Interviewer: The target is a DUF4259 domain-containing protein from Hymenobacter. Its site mixes acidic, polar and aromatic side chains, so a binder must cover oily surface while compensating polar groups for the water they lose.

The target sequence is: MGTWGSGNFDSDDALDYLSDIANPLVEKLMEVVENPELADADEESNHCMAAVEILTMLSQYYSDTRLNPQFVADCRRTVLTQWDETIDELDPDPDYKVARRQVMEQSFDKLLAVVKHWQ

The starting minibinder, of 81 residues, is: QASSPEKKATKAELQRELNKLQVILHRGVQAGNPDLIQDVQKRLNSPEVQSMIEKLADDPDMRRQVLRLRNLLKRKAEAAQ

This is the structural model for those sequences.
Amino acid sequence: MGTWGSGNFDSDDALDYLSDIANPLVEKLMEVVENPELADADEESNHCMAAVEILTMLSQYYSDTRLNPQFVADCRRTVLTQWDETIDELDPDPDYKVARRQVMEQSFDKLLAVVKHWQ
Amino acid sequence: QASSPEKKATKAELQRELNKLQVILHRGVQAGNPDLIQDVQKRLNSPEVQSMIEKLADDPDMRRQVLRLRNLLKRKAEAAQ
């Protein structure tokens, strides 16, 4: 049966549509793990962190078999390592640098907690 | 070397189906709805899904994901009894 409730995500059609929206976000994180230069502090890390945040927001309705705790931990390590290695080239405000790193860490920790609940 | 276009399309389709089945499984558990859990079992065992799994039998990432979903489904179905 392709519909099981009256909610906006209680149908195959809605979940297929949600999957089309979410899949590029997961693929971006998969690409970053394989190609860490795609997480430079300049621009690309911001796309990665937006993807992390959006996936966390969607997690009420979306789940992905590729998003397991080890994968999220690998993403976190890869993105933060590359950001750490490249952020100072931008001559950042020291207060921004500290605050930004904390936001990035918190965002990954939230996604990790979500994914652990899926296990 | 890149896999054939047909195999790549099959992988994308199977990935979408696995994710959807996992979503429906979690929704069935959260709602206490065993019909949704049973539907996931039927769909995972359907000829269409099993054909895609067979075509991708040599893909270790897909094998792991299928196995993880099967194990998750078993645990959640048993907990719902």
């Amino acid at each position: 049966m392709g519909t099981w409730g009256s909610g906006n995500f209680d149908s195959d059609d809605a979940l297929d549509y949600l999957s089309d929206i979410a899949n590029p976000l997961v693929e971006k994180l998969m690409e970053v793990v394989e190609n860490p230069e795609l997480a430079d502090a300049d621009e690309e890390s911001n796309h990665c962190m937006a993807a992390v945040e959006i996936l966390t927001m969607l997690s009420q309705y979306y789940s992905d078999t590729r998003l397991n705790p080890q994968f999220v931990a690998d993403c976190r390590r890869t993105v933060l390592t590359q950001w750490d290695e490249t952020i100072d080239e931008l001559d950042p405000d020291p207060d921004y640098k500290v605050a930004r790193r904390q936001v990035m860490e918190q965002s990954f920790d939230k996604l990790l907690a979500v994914v652990k609940h899926w296990q | 070397q890149a896999s054939s276009p047909e195999k790549k399309a099959t992988k994308a389709e199977l990935q979408r189906e696995l994710n959807k089945l996992q979503v429906i499984l979690h929704r069935g558990v959260q709602a206490g709805n065993p019909d949704l859990i049973q539907d996931v079992q039927k769909r995972l065992n359907s000829p269409e899904v099993q054909s895609m799994i067979e075509k991708l039998a040599d893909d270790p990432d897909m094998r792991r994901q299928v196995l993880r979903l099967r194990n998750l489904l078993k645990r959640k179905a048993e907990a719902a009894q």

What is our evidence?

Designer: Every structure and binding effect here is computed, not measured. Each variant mutates the current lead, the best binder so far, which at first is the starting design.

Interviewer: Is predicted binding worse or better with p.Arg27Val?

Designer: Worse. Arg27, on binder helix 1, forms a salt bridge with target Asp10 and a hydrogen bond to the backbone of target Phe9. Valine can make neither and only grazes target Trp4. The binder's salt bridges to target Asp12 also disappear, so the cost seems to spread. Arg27 stays.

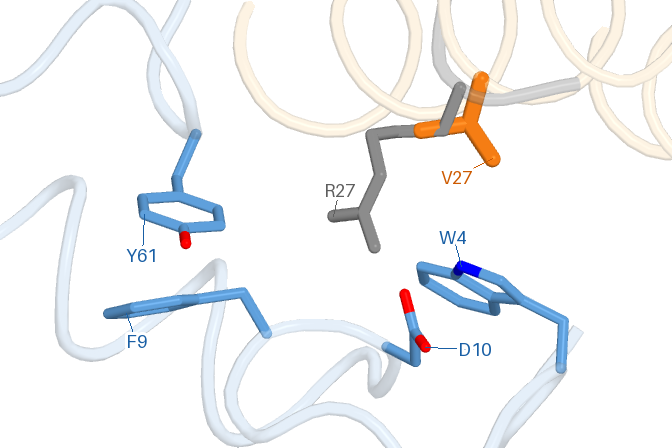
The p.Arg27Val site with target Trp4, Phe9 and Asp10, showing the old side chain in gray, the new in orange and target residues in blue. The close-ups each come from a single predicted structure, whose polar contacts are dashed; the text follows the consensus of the predictions, so the two can differ.

Interviewer: Does p.Arg43Asp with p.Leu72Ala raise, lower or preserve predicted binding?

Designer: It lowers it sharply. In the current lead, Arg43 on helix 2 pairs with target Asp12, while Leu72 on helix 4 brushes target Trp118 and Gln119. The variant cannot be placed reliably on the target. Repulsion between aspartates is plausible, though shrinking the leucine could also loosen the binder's fold.

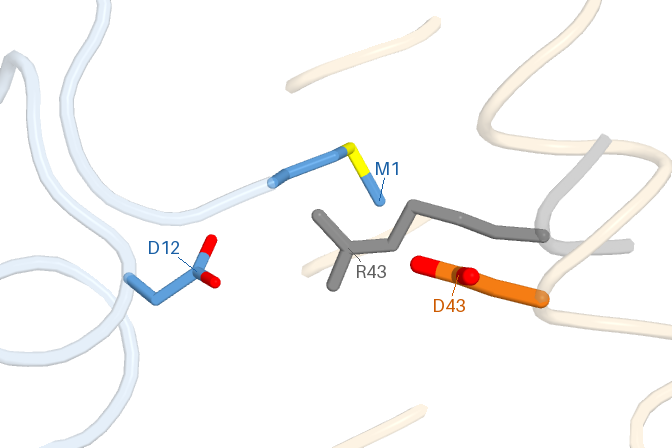
The p.Arg43Asp site with target Met1 and Asp12.

Interviewer: Is the variant with p.Arg27Gly and p.Arg43Tyr expected to bind less well than the current lead?

Designer: Yes, far less well, and no convincing complex emerges. Both mutations remove a positive charge, one facing target Asp10 and the other target Asp12. Glycine also tends to destabilize helices. Their separate costs are unknown.

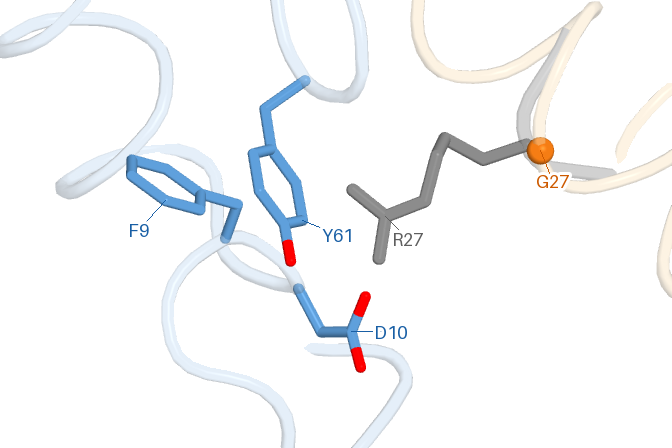
The p.Arg27Gly site with target Phe9, Asp10 and Tyr61.

Interviewer: Is modelled binding worse or better with p.Asn19Phe and p.Ile24Leu, both on helix 1?

Designer: Worse. Binder Asn19 hydrogen-bonds to target Tyr62, Asp64 and Thr65, its amide being both donor and acceptor. Phenylalanine instead lies against target Leu18, Ser19, Ala22 and Tyr62, and the binder shifts. Leucine keeps isoleucine's contacts with target Trp4 and Leu15, so the lost polar network is the likelier cause.

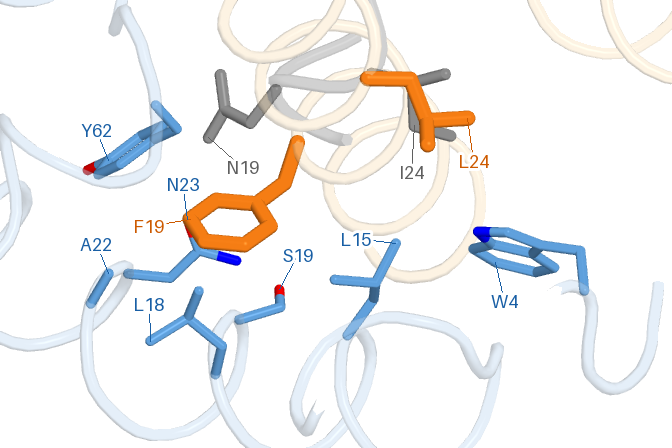
The p.Asn19Phe and p.Ile24Leu sites with target Trp4, Leu15, Ser19 and Tyr62.

Interviewer: Does p.Lys20Met raise, lower or preserve computed binding?

Designer: It lowers it. Lys20 on binder helix 1 bridges target Asp12 and Asp16 while resting against target Leu15. Methionine still touches Asp12 and Leu15 but has no charge, and binder Arg43 loses its salt bridge too. Packing alone apparently cannot replace the charge.

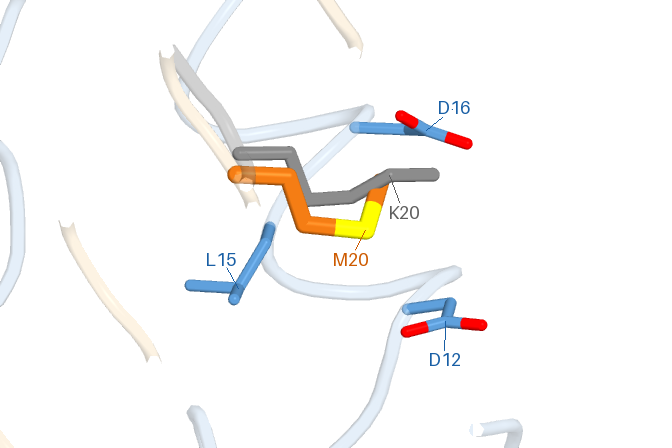
The p.Lys20Met site with target Asp12, Leu15 and Asp16.

Interviewer: Is the variant with p.Asn19Gln and p.Ile24Val predicted to bind less well?

Designer: Yes, much less well, with no dependable bound arrangement. Glutamine carries its amide one carbon farther out, perhaps too far for the bonds to target Tyr62, Asp64 and Thr65. Valine offers less surface to target Trp4 and Leu15. Either conservative change could be responsible.

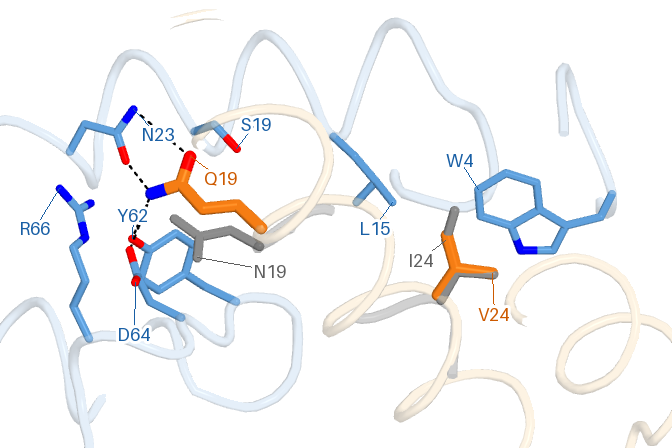
The p.Asn19Gln and p.Ile24Val sites with target Trp4, Leu15, Tyr62 and Asp64.

Interviewer: Is the prediction worse or better with p.Leu18Phe and p.Arg27Asn?

Designer: Far worse, and the binder's placement becomes uncertain. Leu18 on binder helix 1 only skims target Thr65, and a ring might fit poorly there. Asparagine, short and neutral, cannot reproduce arginine's salt bridge to target Asp10, a loss consistent with the earlier substitutions at that position.

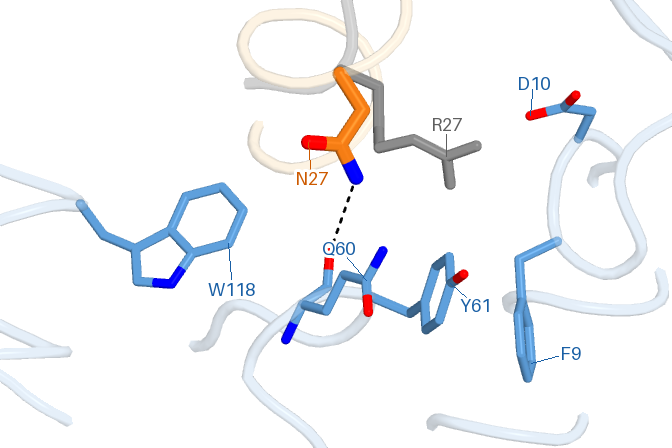
The p.Arg27Asn site with target Phe9, Asp10 and Tyr61.

Interviewer: Does p.Pro5Glu raise, lower or preserve expected binding?

Designer: It roughly preserves it. Neither residue, early in binder helix 1, makes lasting contact with the target, which probably explains the tolerance. With no clear gain, the starting design remains the current lead.

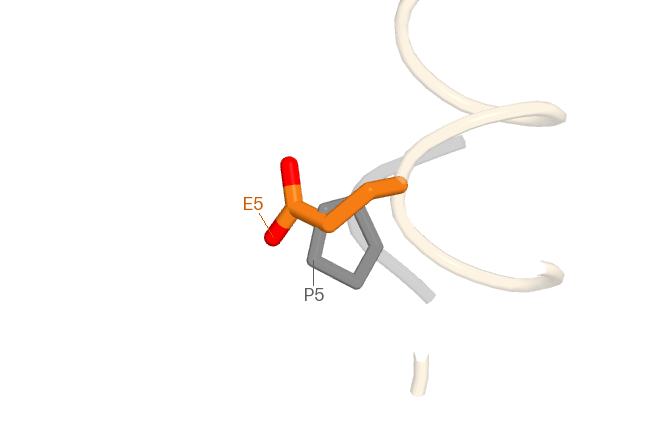
The p.Pro5Glu site, with no target residue near enough to draw.

Interviewer: Is the variant with p.Leu36Val and p.Gln65Arg computed to bind less well?

Designer: Yes, less well. Leu36 on binder helix 2 reaches target Trp4, and the shorter valine does not. On helix 4, arginine keeps glutamine's hydrogen bond to target Thr65 but brings positive charge close to target Arg66. Lost packing and repulsion may both contribute.

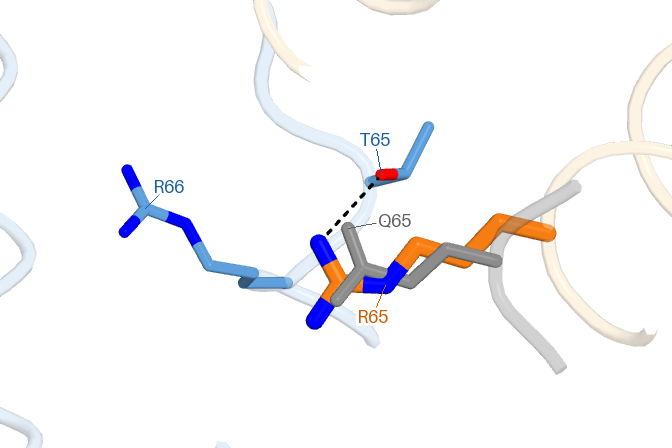
The p.Gln65Arg site with target Thr65 and Arg66.

Interviewer: Is predicted binding worse or better with p.Arg27Lys?

Designer: Worse. Lysine keeps the salt bridge to target Asp10 but loses the bond to the backbone of target Phe9, and binder Gln15 and Asn19 rearrange their contacts. Charge alone seems insufficient: arginine's broad guanidinium group can serve both partners at once.

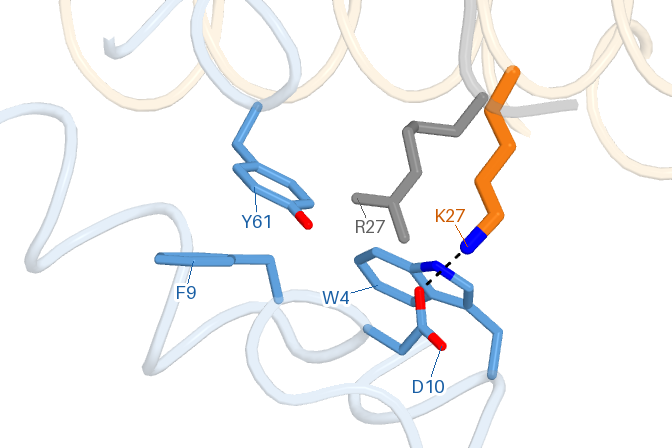
The p.Arg27Lys site with target Trp4, Phe9 and Asp10.

Interviewer: Does p.Val23Ser with p.Arg63Val raise, lower or preserve modelled binding?

Designer: It raises it, and both enter the current lead. Val23 on binder helix 1 sits against target Leu15, Tyr62 and Ser63, whereas serine hydrogen-bonds to the backbone of that Ser63. Binder Arg16 also gains a salt bridge and a backbone hydrogen bond with target Asp16. Satisfying a backbone polar group may explain the gain, but binder position 63 on helix 4 could matter too, despite having no stable target contact.

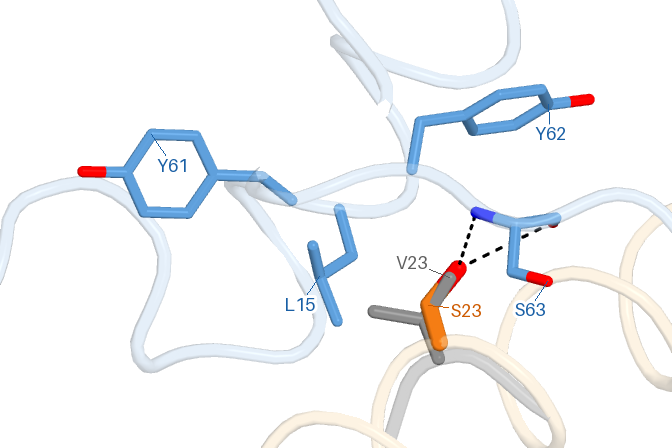
The p.Val23Ser site with target Leu15, Tyr62 and Ser63.

Interviewer: Is the p.His26Met variant expected to bind less well than this new lead?

Designer: No, it is predicted to bind better, and the mutation is kept. Both side chains, on helix 1, meet target Trp118, but flexible, nonpolar methionine may fit the ring more closely. Binder Leu72 now packs against that tryptophan instead of target Gln119, whose backbone gains a hydrogen bond from binder Arg75.

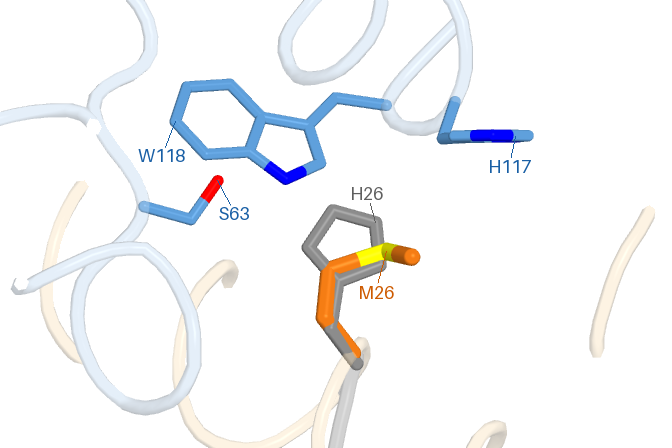
The p.His26Met site with target Ser63, His117 and Trp118.

Interviewer: Is computed binding worse or better with p.Thr10Val and p.Gln22Leu, on helix 1?

Designer: Neither; it is about unchanged, and they are not adopted. Binder position 10 has no persistent target contact. Binder Gln22 hydrogen-bonds to target Ser63, and leucine trades that bond for added packing against target Asp64 and Trp118. The effects may cancel.

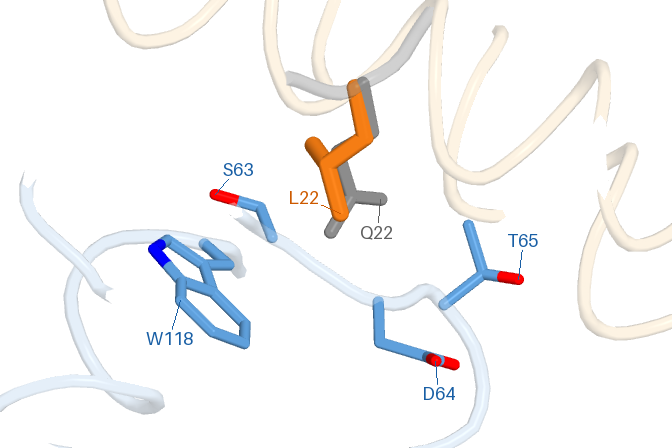
The p.Gln22Leu site with target Ser63, Asp64, Thr65 and Trp118.

Interviewer: Does p.Arg16Asn with p.Ile24Trp raise, lower or preserve predicted binding?

Designer: It lowers it greatly. Arg16 on binder helix 1 forms salt bridges with target Asp16 and Asp20, while asparagine offers only hydrogen bonds to target Asp16 and Ser19. Tryptophan keeps contact with target Trp4 but leaves target Leu15 for Met1. Lost charge and excess bulk are both plausible causes.

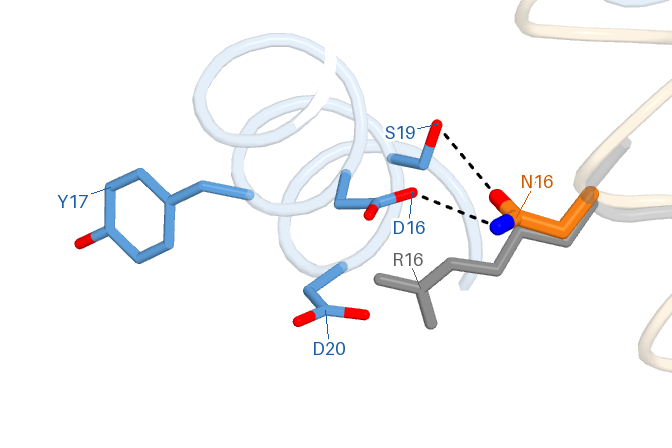
The p.Arg16Asn site with target Asp16, Ser19 and Asp20.

Interviewer: Is the p.Leu18Asn variant modelled to bind less well?

Designer: Yes, far less well, although a glancing contact with target Thr65 becomes a hydrogen bond. Binder Leu72 slips from target Trp118 back to Gln119, but the contacts hardly explain so large a drop. Leucine may support the binder's own fold, and asparagine is a poorer helix former.

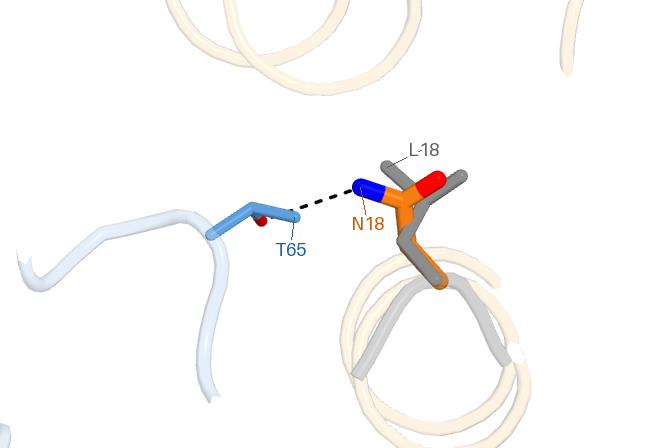
The p.Leu18Asn site with target Thr65.

Interviewer: Is expected binding worse or better with p.Gln22Phe and p.Met26Val?

Designer: Worse. Phenylalanine gives up the hydrogen bond to target Ser63 while adding contact with target Asp64 and Trp118. Valine touches that Ser63 and Trp118, but its short, branched shape may fit less well than methionine. Neither mutation can be blamed alone.

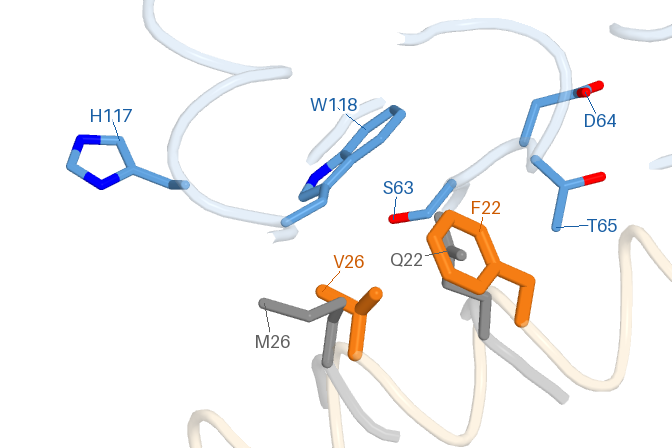
The p.Gln22Phe and p.Met26Val sites with target Ser63, Asp64, Thr65 and Trp118.

Interviewer: Does p.Gln22His with p.Ser23Ala raise, lower or preserve computed binding?

Designer: It lowers it steeply. Histidine bonds to the backbone of target Asp64 and alanine rests on target Leu15, but both positions lose their hydrogen bonds to target Ser63. Binder Arg16 also loses its bonds to target Asp16. The new contacts apparently fail to compensate.

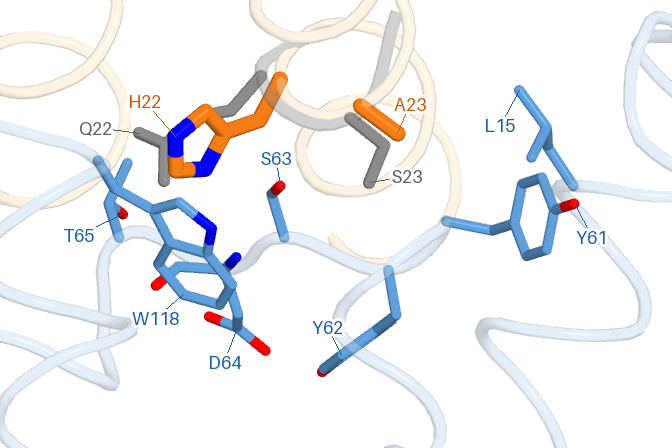
The p.Gln22His and p.Ser23Ala sites with target Leu15, Ser63 and Asp64.

Interviewer: Is the variant with p.Gln1His and p.Gln22Phe predicted to bind less well?

Designer: Yes, less well. Binder position 1, in a loop, makes no sustained target contact, so suspicion falls on phenylalanine, which again replaces the bond to target Ser63 with packing. Leucine touches the same residues without an evident penalty, so the ring's bulk or shape may be the trouble.

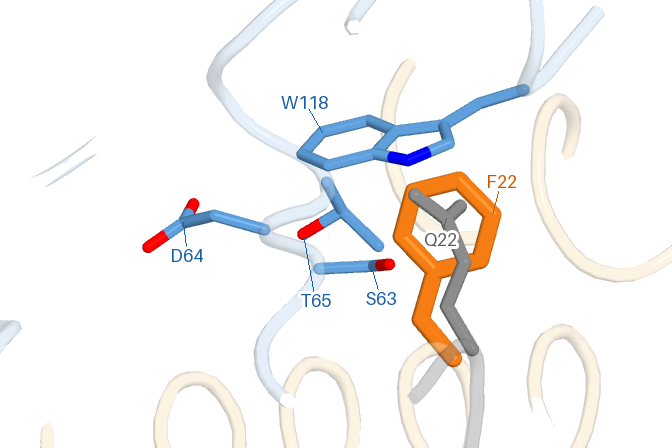
The p.Gln22Phe site with target Ser63, Asp64, Thr65 and Trp118.

Interviewer: Is modelled binding worse or better with p.Gly28Ala and p.Leu73Ile?

Designer: Better, and both are kept. Neither position, on helices 1 and 4 respectively, steadily touches the target before or after. Binder Arg43 gains packing against target Met1 while some packing is lost elsewhere, so the contacts offer no clear explanation. Alanine may stiffen the main binding helix, or isoleucine may adjust the fold.

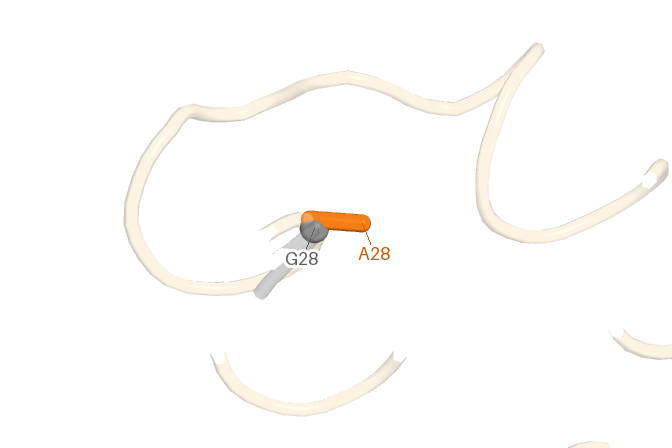
The p.Gly28Ala site, with no target residue near enough to draw.

Interviewer: Which design is best overall?

Designer: The one carrying p.Val23Ser, p.His26Met, p.Gly28Ala, p.Arg63Val and p.Leu73Ile. It is predicted to bind far better than the start, with a confidently modelled interface.

Its sequence is: QASSPEKKATKAELQRELNKLQSILMRAVQAGNPDLIQDVQKRLNSPEVQSMIEKLADDPDMVRQVLRLRNLIKRKAEAAQ

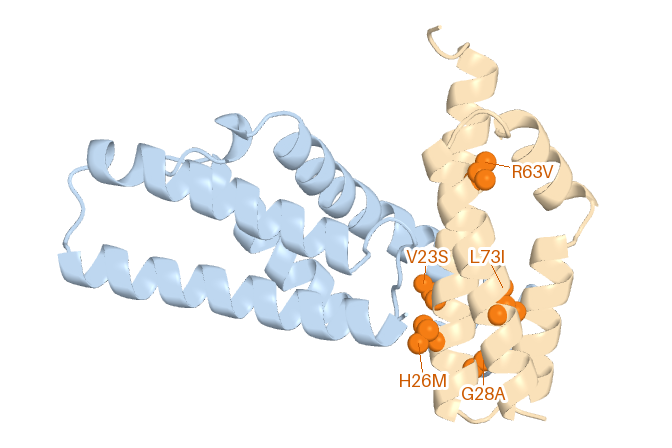
The whole final complex, with the target pale blue, the binder pale orange and side chains that differ from the start as orange spheres.

Interviewer: What does this target want from a binder?

Designer: The predictions favor an interface carried mainly by helix 1, with positive charges facing the target's aspartates. Binder Arg16 pairs with target Asp16 and Asp20, binder Lys20 with Asp12 and Asp16, and binder Arg43, from helix 2, with Asp12. Position 27 favors arginine specifically, which engages both target Asp10 and the neighboring backbone.

Along the target loop from Tyr62 to Thr65, they favor neutral hydrogen-bonding side chains: binder Gln15, Asn19, Gln22, Ser23 and Gln65, with leucine apparently tolerated at 22. The target's tryptophans suit nonpolar partners, with binder Ile24 and Leu36 against Trp4 and binder Met26 against Trp118. Binder Leu18 and the Ala28 and Ile73 pair are also favored, possibly for structural support.

The predictions argue against removing those positive charges, putting rings at binder positions 19 or 22, or making position 18 polar. Positive charge beside target Arg66 is also suspect. Several of these warnings rest on paired mutations, so the blame for any single change remains an inference.